# Side-chain changes in a nanobody against Ascaris major sperm protein

The target was major sperm protein isoform alpha from Ascaris suum: AQSVPPGDINTQPSQKIVFNAPYDDKHTYHIKITNAGGRRIGWAIKTTNMRRLSVDPPCGVLDPKEKVLMAVSCDTFNAATEDLNNDRITIEWTNTPDGAAKQFRREWFQGDGMVRRKNLPIEYNL

The starting binder was a 124-residue nanobody: QVQLQESGGGLVQAGGSLRLSCAASGRTFSRYVFGWFRQAPGKEREFVAAIGWSAGNTYDADSVKGRFAISRDNAKNTVYLQMNSLKPEDTAVYYCAADLFGATPNSSEYWDYWGQGTQVTVSS

In silico complex, binder last:
């Protein structure tokens, strides 16, 4: 399992996540993450801005062809004064060990197996 | 794996300051996001602050914003919480936490590693 690279994921949207002004109320957008490979994967999210960005669920397990709908939320901020240009989420994923229960385990990302990453930049329309 | 050990708690008068430390042992300190939580008697564990891999990626709870600052020193494998302008309502056991991801930092259920806690008591 550690020597086999994980297959692809697909995301909808595929290239970026767009939030729209005004930013005086919380915004929630959903992305769909699909396991496009042939093996079960564990997946998890990192963000560049823990204050502004949150996700739900932040991690999970997907069998081949399985999908998850993940909420991505942007808390209020002052778009006139705060940085708009460096936010992204990163989806990380790796194959689950053969025989593992279908329950996300962080240690899957600490072993010798390959971890793949996909970045989705955040665009803030004004 | 990482093991976490908090220190620096104690008794302090309102308006005072304390600096908590969290020593992380084990390999790969730099791979983890770190956070501080607190729990007062009879209350649920409450998020205080989190720090990602870069110094600019921090998140403070509204109740401590402007008064507390989280930081990390990768050379010393240590996370800090500088607590200023302390109030009696800051009295709690403070816990250090670590996780590989940190995408929902204000929810304690998504943090994998925890210290044993250090008591902070703020007298009026």
């Amino acid at each position: 399992a550690q020597s086999v690279p994980p297959g692809d994921i697909n995301t909808q949207p595929s290239q970026k996540i767009v939030f729209n002004a005004p930013y005086d109320d919380k915004h929630t957008y959903h992305i769909k993450i699909t396991n496009a490979g042939g093996r079960r994967i564990g997946w998890a999210i990192k963000t560049t801005n823990m204050r502004r960005l949150s996700v739900d669920p932040p991690c999970g397990v997907l069998d081949p062809k399985e999908k998850v709908l993940m909420a991505v939320s942007c808390d209020t901020f002052n778009a006139a004064t705060e940085d708009l240009n460096n936010d992204r989420i990163t989806i990380e994923w790796t194959n689950t060990p053969d025989g593992a229960a279908k329950q996300f385990r962080r240690e899957w990302f600490q072993g010798d197996g390959m971890v793949r990453r996909k970045n989705l930049p955040i665009e803030y329309n004004l | 794996q990482v093991q976490l050990q908090e220190s620096g708690g104690g008794l302090v008068q309102a308006g005072g300051s304390l600096r908590l430390s969290c020593a992380a042992s084990g390999r790969t300190f730099s791979r983890y996001v770190f956070g501080w939580f607190r729990q007062a008697p009879g209350k649920e564990r409450e998020f205080v602050a989190a720090i990602g891999w870069s110094a600019g990626n921090t998140y403070d709870a509204d109740s401590v914003k402007g008064r507390f600052a989280i930081s990390r020193d990768n050379a010393k494998n240590t996370v800090y919480l500088q607590m200023n302008s302390l109030k009696p309502e800051d009295t709690a056991v403070y816990y250090c936490a670590a996780d590989l991801f940190g995408a929902t930092p204000n929810s304690s259920e998504y943090w994998d590693y925890w210290g044993q806690g250090t008591q902070v008591t703020v007298s009026s």

Numbering runs sequentially along each chain, not by an antibody scheme. All structures and binding effects described here were computed, not measured.

The site spanned the target's strand residues A44–T47 and L53–D56, the intervening loop bearing M50 and R51, nearby P58, E92 and F104, and a helix carrying R106, F109 and Q110. The binder's CDR1 met the helix, CDR2 gathered around M50, and CDR3 reached across both strands and helix.

## S107R

The S107R mutant was predicted to bind more strongly than the starting binder. In CDR3, serine had made no steady contact, whereas arginine just reached the target's D56. Attraction between opposite charges may have helped, though no salt bridge appeared. This became the working design.

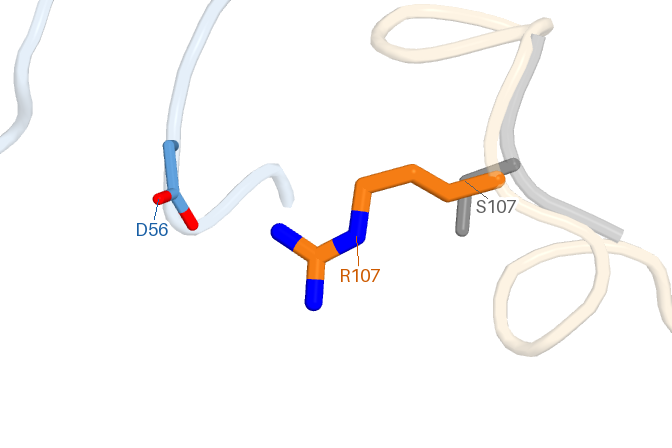
S107R near the target's D56, with the old side chain gray, the new one orange and target residues blue. Throughout, dashed lines are the polar contacts of just the one model drawn; the text counts only contacts that most of the models share.

## N57D

Predicted binding by the N57D mutant resembled that of the working design. Aspartate kept this CDR2 position's packing and backbone hydrogen bond with the target's M50 and added contact with N49, while binder F101 lost the target's F104. The change was not kept.

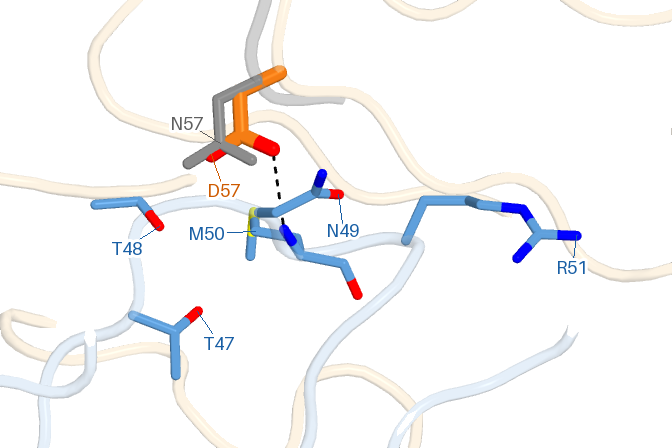
N57D beside the target's T47 through R51.

## L100D and G102V

With L100D and G102V in place, the binder was predicted to fall far short of the working design. In CDR3, leucine had lain against the target's Q110 and glycine had grazed M50. The mutant could not be placed reliably; either the new charge or the loss of glycine's flexibility might have been responsible.

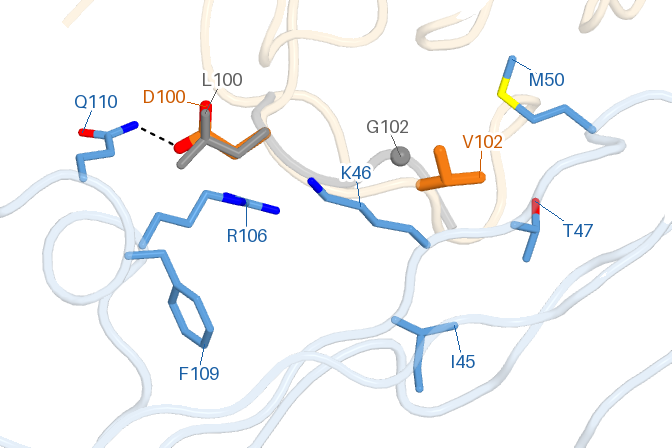
L100D and G102V with target residues including M50, R106 and Q110.

## A103L

Taken on its own, A103L strongly disfavored binding in the model. Alanine had nestled against the target's I45, but leucine lay against P58 and C59 instead. Binder T104 lost its hydrogen bond to the target's V55 backbone, and binder Y110 left P58. Although binder N57 gained contacts with the target's T47 and T48, the larger side chain apparently unseated CDR3.

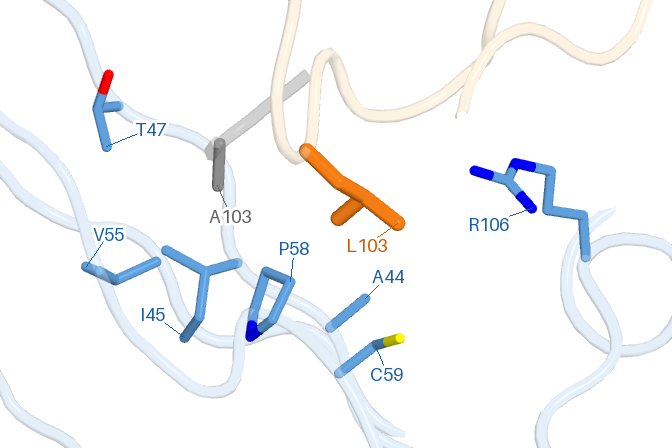
A103L among target residues including I45, V55, P58 and C59.

## N57D and D112E

Applied to the working design, N57D with D112E favored predicted binding. Position 57 still held the target's M50, and glutamate in CDR3 rested against the target's R106 as aspartate had. Since N57D alone had been neutral, D112E or the pairing probably mattered, but the contacts did not show why. Both changes joined S107R in the working design.

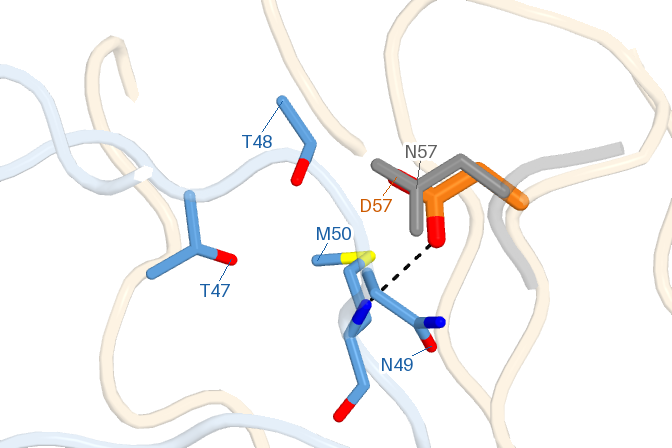
N57D, one of the two changes, beside the target's T47 through M50.

## Y32W and Y59E

The Y32W and Y59E mutant was predicted to be a far weaker binder than the working design. In CDR1, tryptophan touched the target's Q110 without tyrosine's hydrogen bond; in CDR2, glutamate kept M50 but lost R51. Binder R27 gained a hydrogen bond to Q110, but binder R31 lost its bond to the target's F109 backbone, and binder A50 and L100 lost packing. Neither change could be blamed alone.

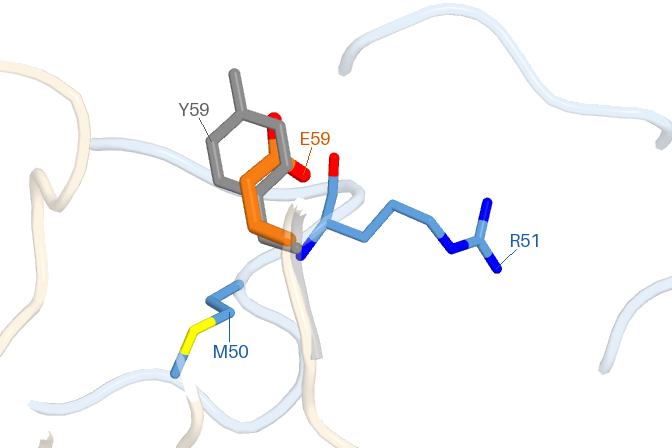
Y59E beside the target's M50 and R51.

## Y32E and F101G

Computed binding with Y32E and F101G trailed the working design by a wide margin, and no dependable pose emerged. The changes removed the tyrosine bonded to the target's Q110 and the CDR3 ring lodged among its A44, I45, K46, F104, R106 and F109. Glycine would leave that space unfilled.

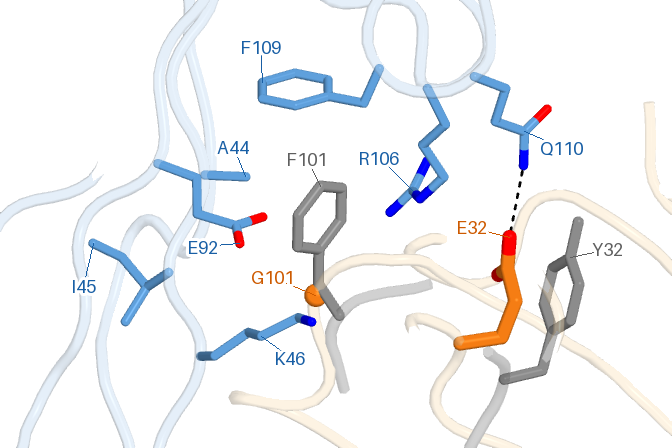
F101G and Y32E with target residues including A44, I45, K46, F109 and Q110.

## L100F and E112Q

With L100F and E112Q, the modelled binder underperformed the working design. Phenylalanine traded leucine's contacts with the target's R106 and Q110 for F109. Glutamine stayed against R106 and hydrogen-bonded to the target's E107 and Q110, but binder R31 and Y32 lost their bonds to the helix. Added bulk or lost charge may have outweighed the new bonds.

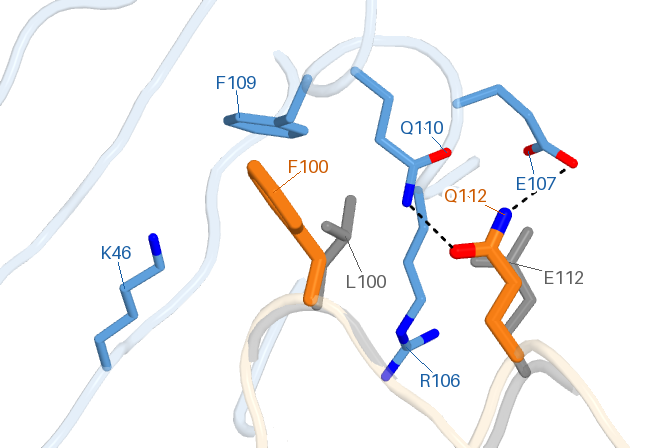
L100F and E112Q with the target's K46, R106, E107, F109 and Q110.

## D57F and Y110P

Together, D57F and Y110P strongly disfavored predicted binding and left the pose uncertain. Aspartate had bonded to the target's M50 backbone, which a phenyl ring cannot do. Binder Y110, in CDR3, had covered the target's P58 and bonded to R106 through its own backbone, which proline could distort.

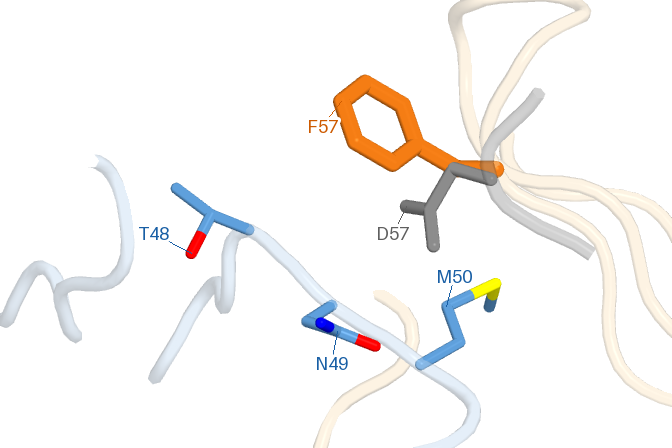
D57F, with the mutant laid onto the earlier design's pose, beside the target's T48, N49 and M50.

## D99I and Y110L

Applied to the working design, D99I with Y110L was computed to disfavor binding heavily, again without a trustworthy pose. Isoleucine removed CDR3's salt bridge to the target's R106, and leucine replaced the ring lying on P58. Either loss could have been costly.

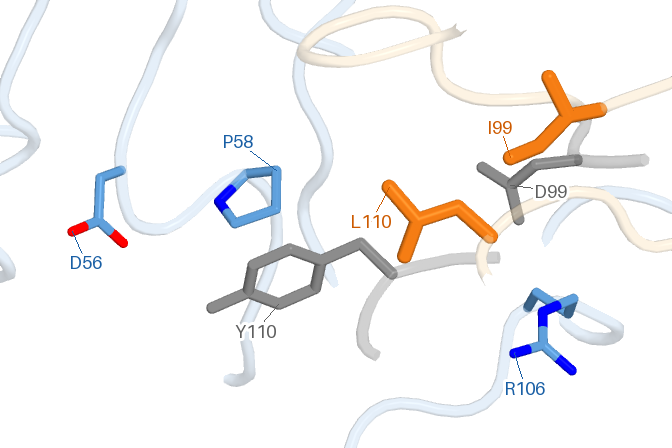
Y110L and D99I with the target's D56, P58 and R106.

## R27N

The R27N mutant was predicted to be equivalent to the working design. This CDR1 arginine had only brushed the target's Q110, and asparagine made no lasting contact, so there was apparently little to lose. The change was not kept.

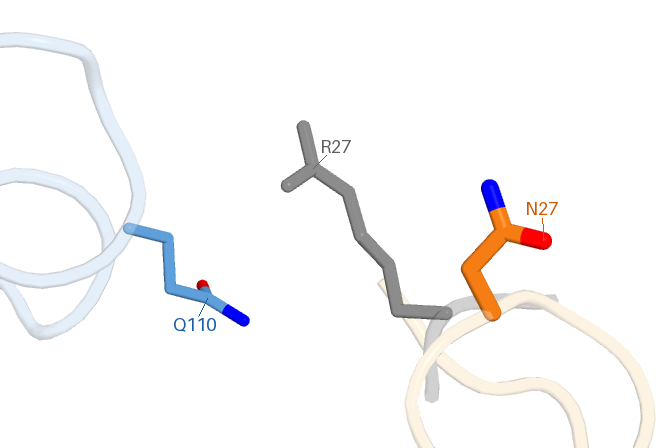
R27N near the target's Q110.

## L100N

Predicted binding by the L100N mutant lagged far behind the working design. Leucine had fitted against the target's R106 and Q110; the similarly sized but polar asparagine only skimmed K46, R106, F109 and Q110. Binder R31 and Y32 lost their hydrogen bonds, and binder F101 exchanged the target's I45 for E92. Leucine's nonpolar shape probably helped seat both loops on the helix.

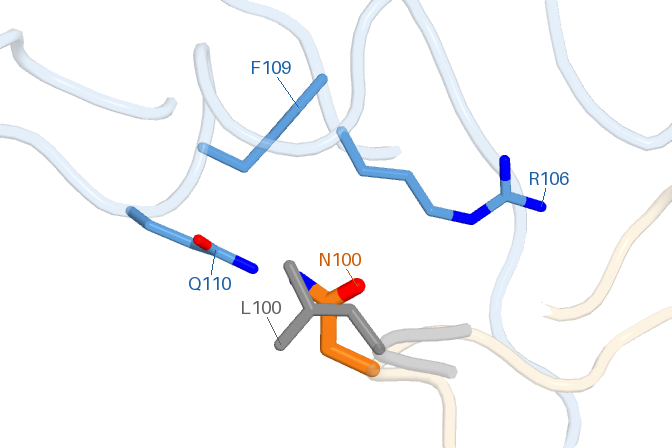
L100N beside the target's R106, F109 and Q110.

## Y59V

With Y59V in place, the binder was expected to match the working design. Valine retained tyrosine's packing against the target's M50 and R51, suggesting that a modest nonpolar surface sufficed. The working design kept its tyrosine.

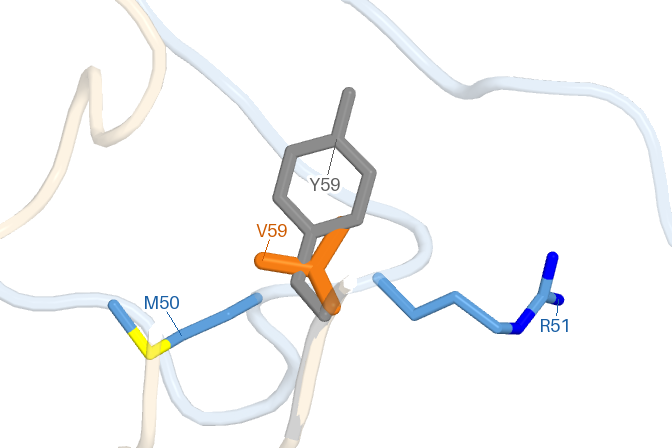
Y59V beside the target's M50 and R51.

## Y59F and Y113L

Taken together, Y59F and Y113L appeared binding-neutral in the model. Phenylalanine preserved the contacts with the target's M50 and R51, so the hydroxyl seemed dispensable. At the end of CDR3, leucine gave up only a glancing contact with the target's Q110. Neither change was carried forward.

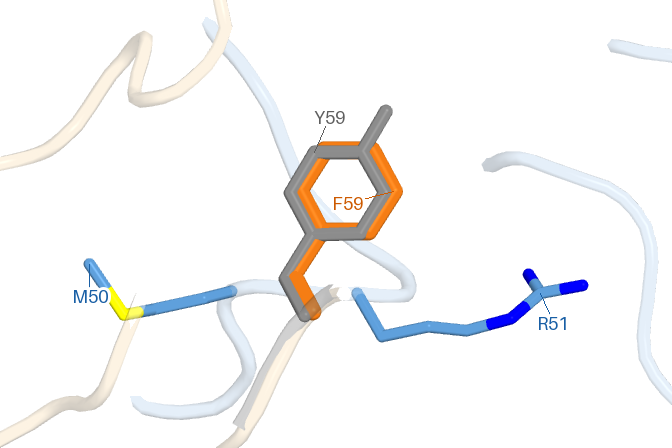
Y59F beside the target's M50 and R51.

## I51V and G52P

Applied to the working design, I51V with G52P disfavored predicted binding. Both CDR2 positions had lightly touched the target's M50; valine still did, and proline pressed closer. However, binder D57 lost its packing and hydrogen bond there, and binder R31 lost its bond to the target's F109. Proline may have reshaped the loop, though it was not tested alone.

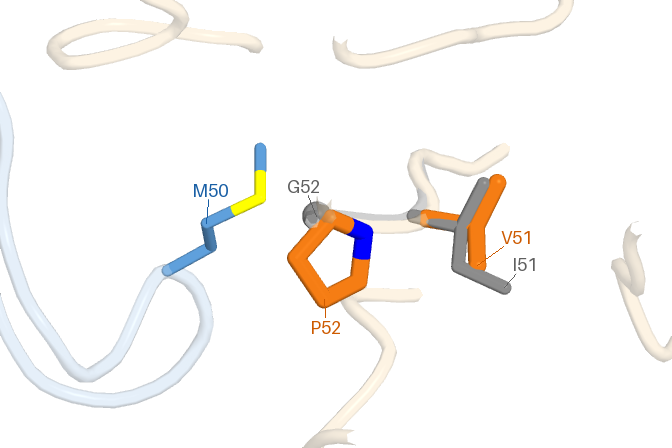
G52P and I51V beside the target's M50.

## F101I

The F101I mutant was predicted to bind far more weakly than the working design. Isoleucine kept the target's A44, F104 and R106 and gained C59, but lost I45, K46 and F109. Binder R31, A50 and T104 also lost contacts. Hydrophobicity alone seemed insufficient: the site apparently needed the ring's breadth to bridge strand and helix.

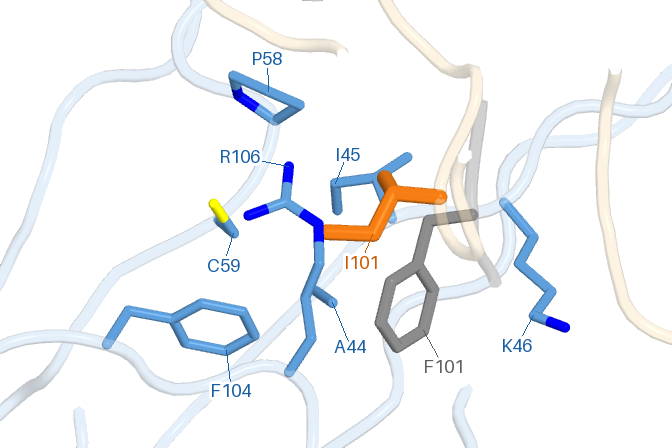
F101I among target residues including A44, I45, K46, F104 and R106.

## D57N and L100A

Computed binding with D57N and L100A trailed that of the working design. Asparagine kept its hold on the target's M50 and added a bond to the T48 backbone. Alanine left R106 and Q110, merely grazing K46, and binder R31 and Y32 again lost their hydrogen bonds. Given the earlier neutral exchange at position 57, L100A was the likelier cause.

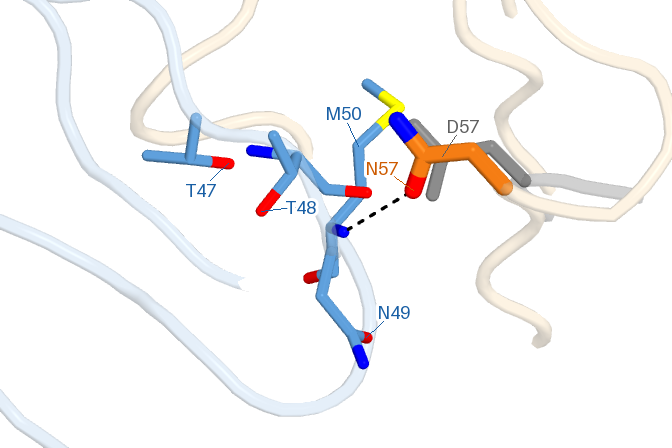
D57N beside the target's T47 through M50.

## What the target wants from a binder

The best design carried N57D, S107R and D112E, had a confidently modelled interface, and was predicted to bind far better than the starting nanobody: QVQLQESGGGLVQAGGSLRLSCAASGRTFSRYVFGWFRQAPGKEREFVAAIGWSAGDTYDADSVKGRFAISRDNAKNTVYLQMNSLKPEDTAVYYCAADLFGATPNRSEYWEYWGQGTQVTVSS

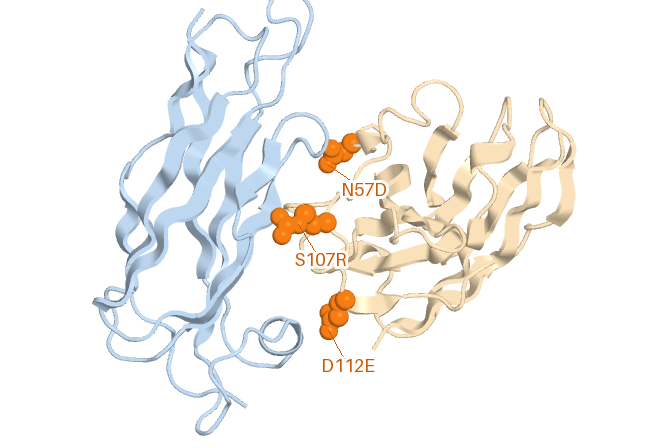
The whole final complex, with the target pale blue, the binder pale orange and side chains differing from the start as orange spheres.

The predictions favor a closely fitted CDR3: a broad aromatic ring at 101 between the target's strand and helix, leucine at 100 against its R106 and Q110, and a small residue at 103 over its I45. They also favor arginine at 107 near the target's D56. Acidic residues at 99 and 112 facing R106, and tyrosines at 32 and 110, look worth keeping, although these were changed only in pairs.

Around the target's M50, the predictions favor aspartate or asparagine at binder position 57 and accept tyrosine, phenylalanine or valine at 59. Binder positions 27 and 113 seem tolerant. The changes to avoid are bulk at 103, polarity or a different size at 100, loss of the ring at 101 and, less certainly, proline at 52 or 110. Above all, the predictions favor preserving the hydrogen bonds from binder R31 and Y32 to the target's helix, whose loss repeatedly accompanied weaker modelled binding.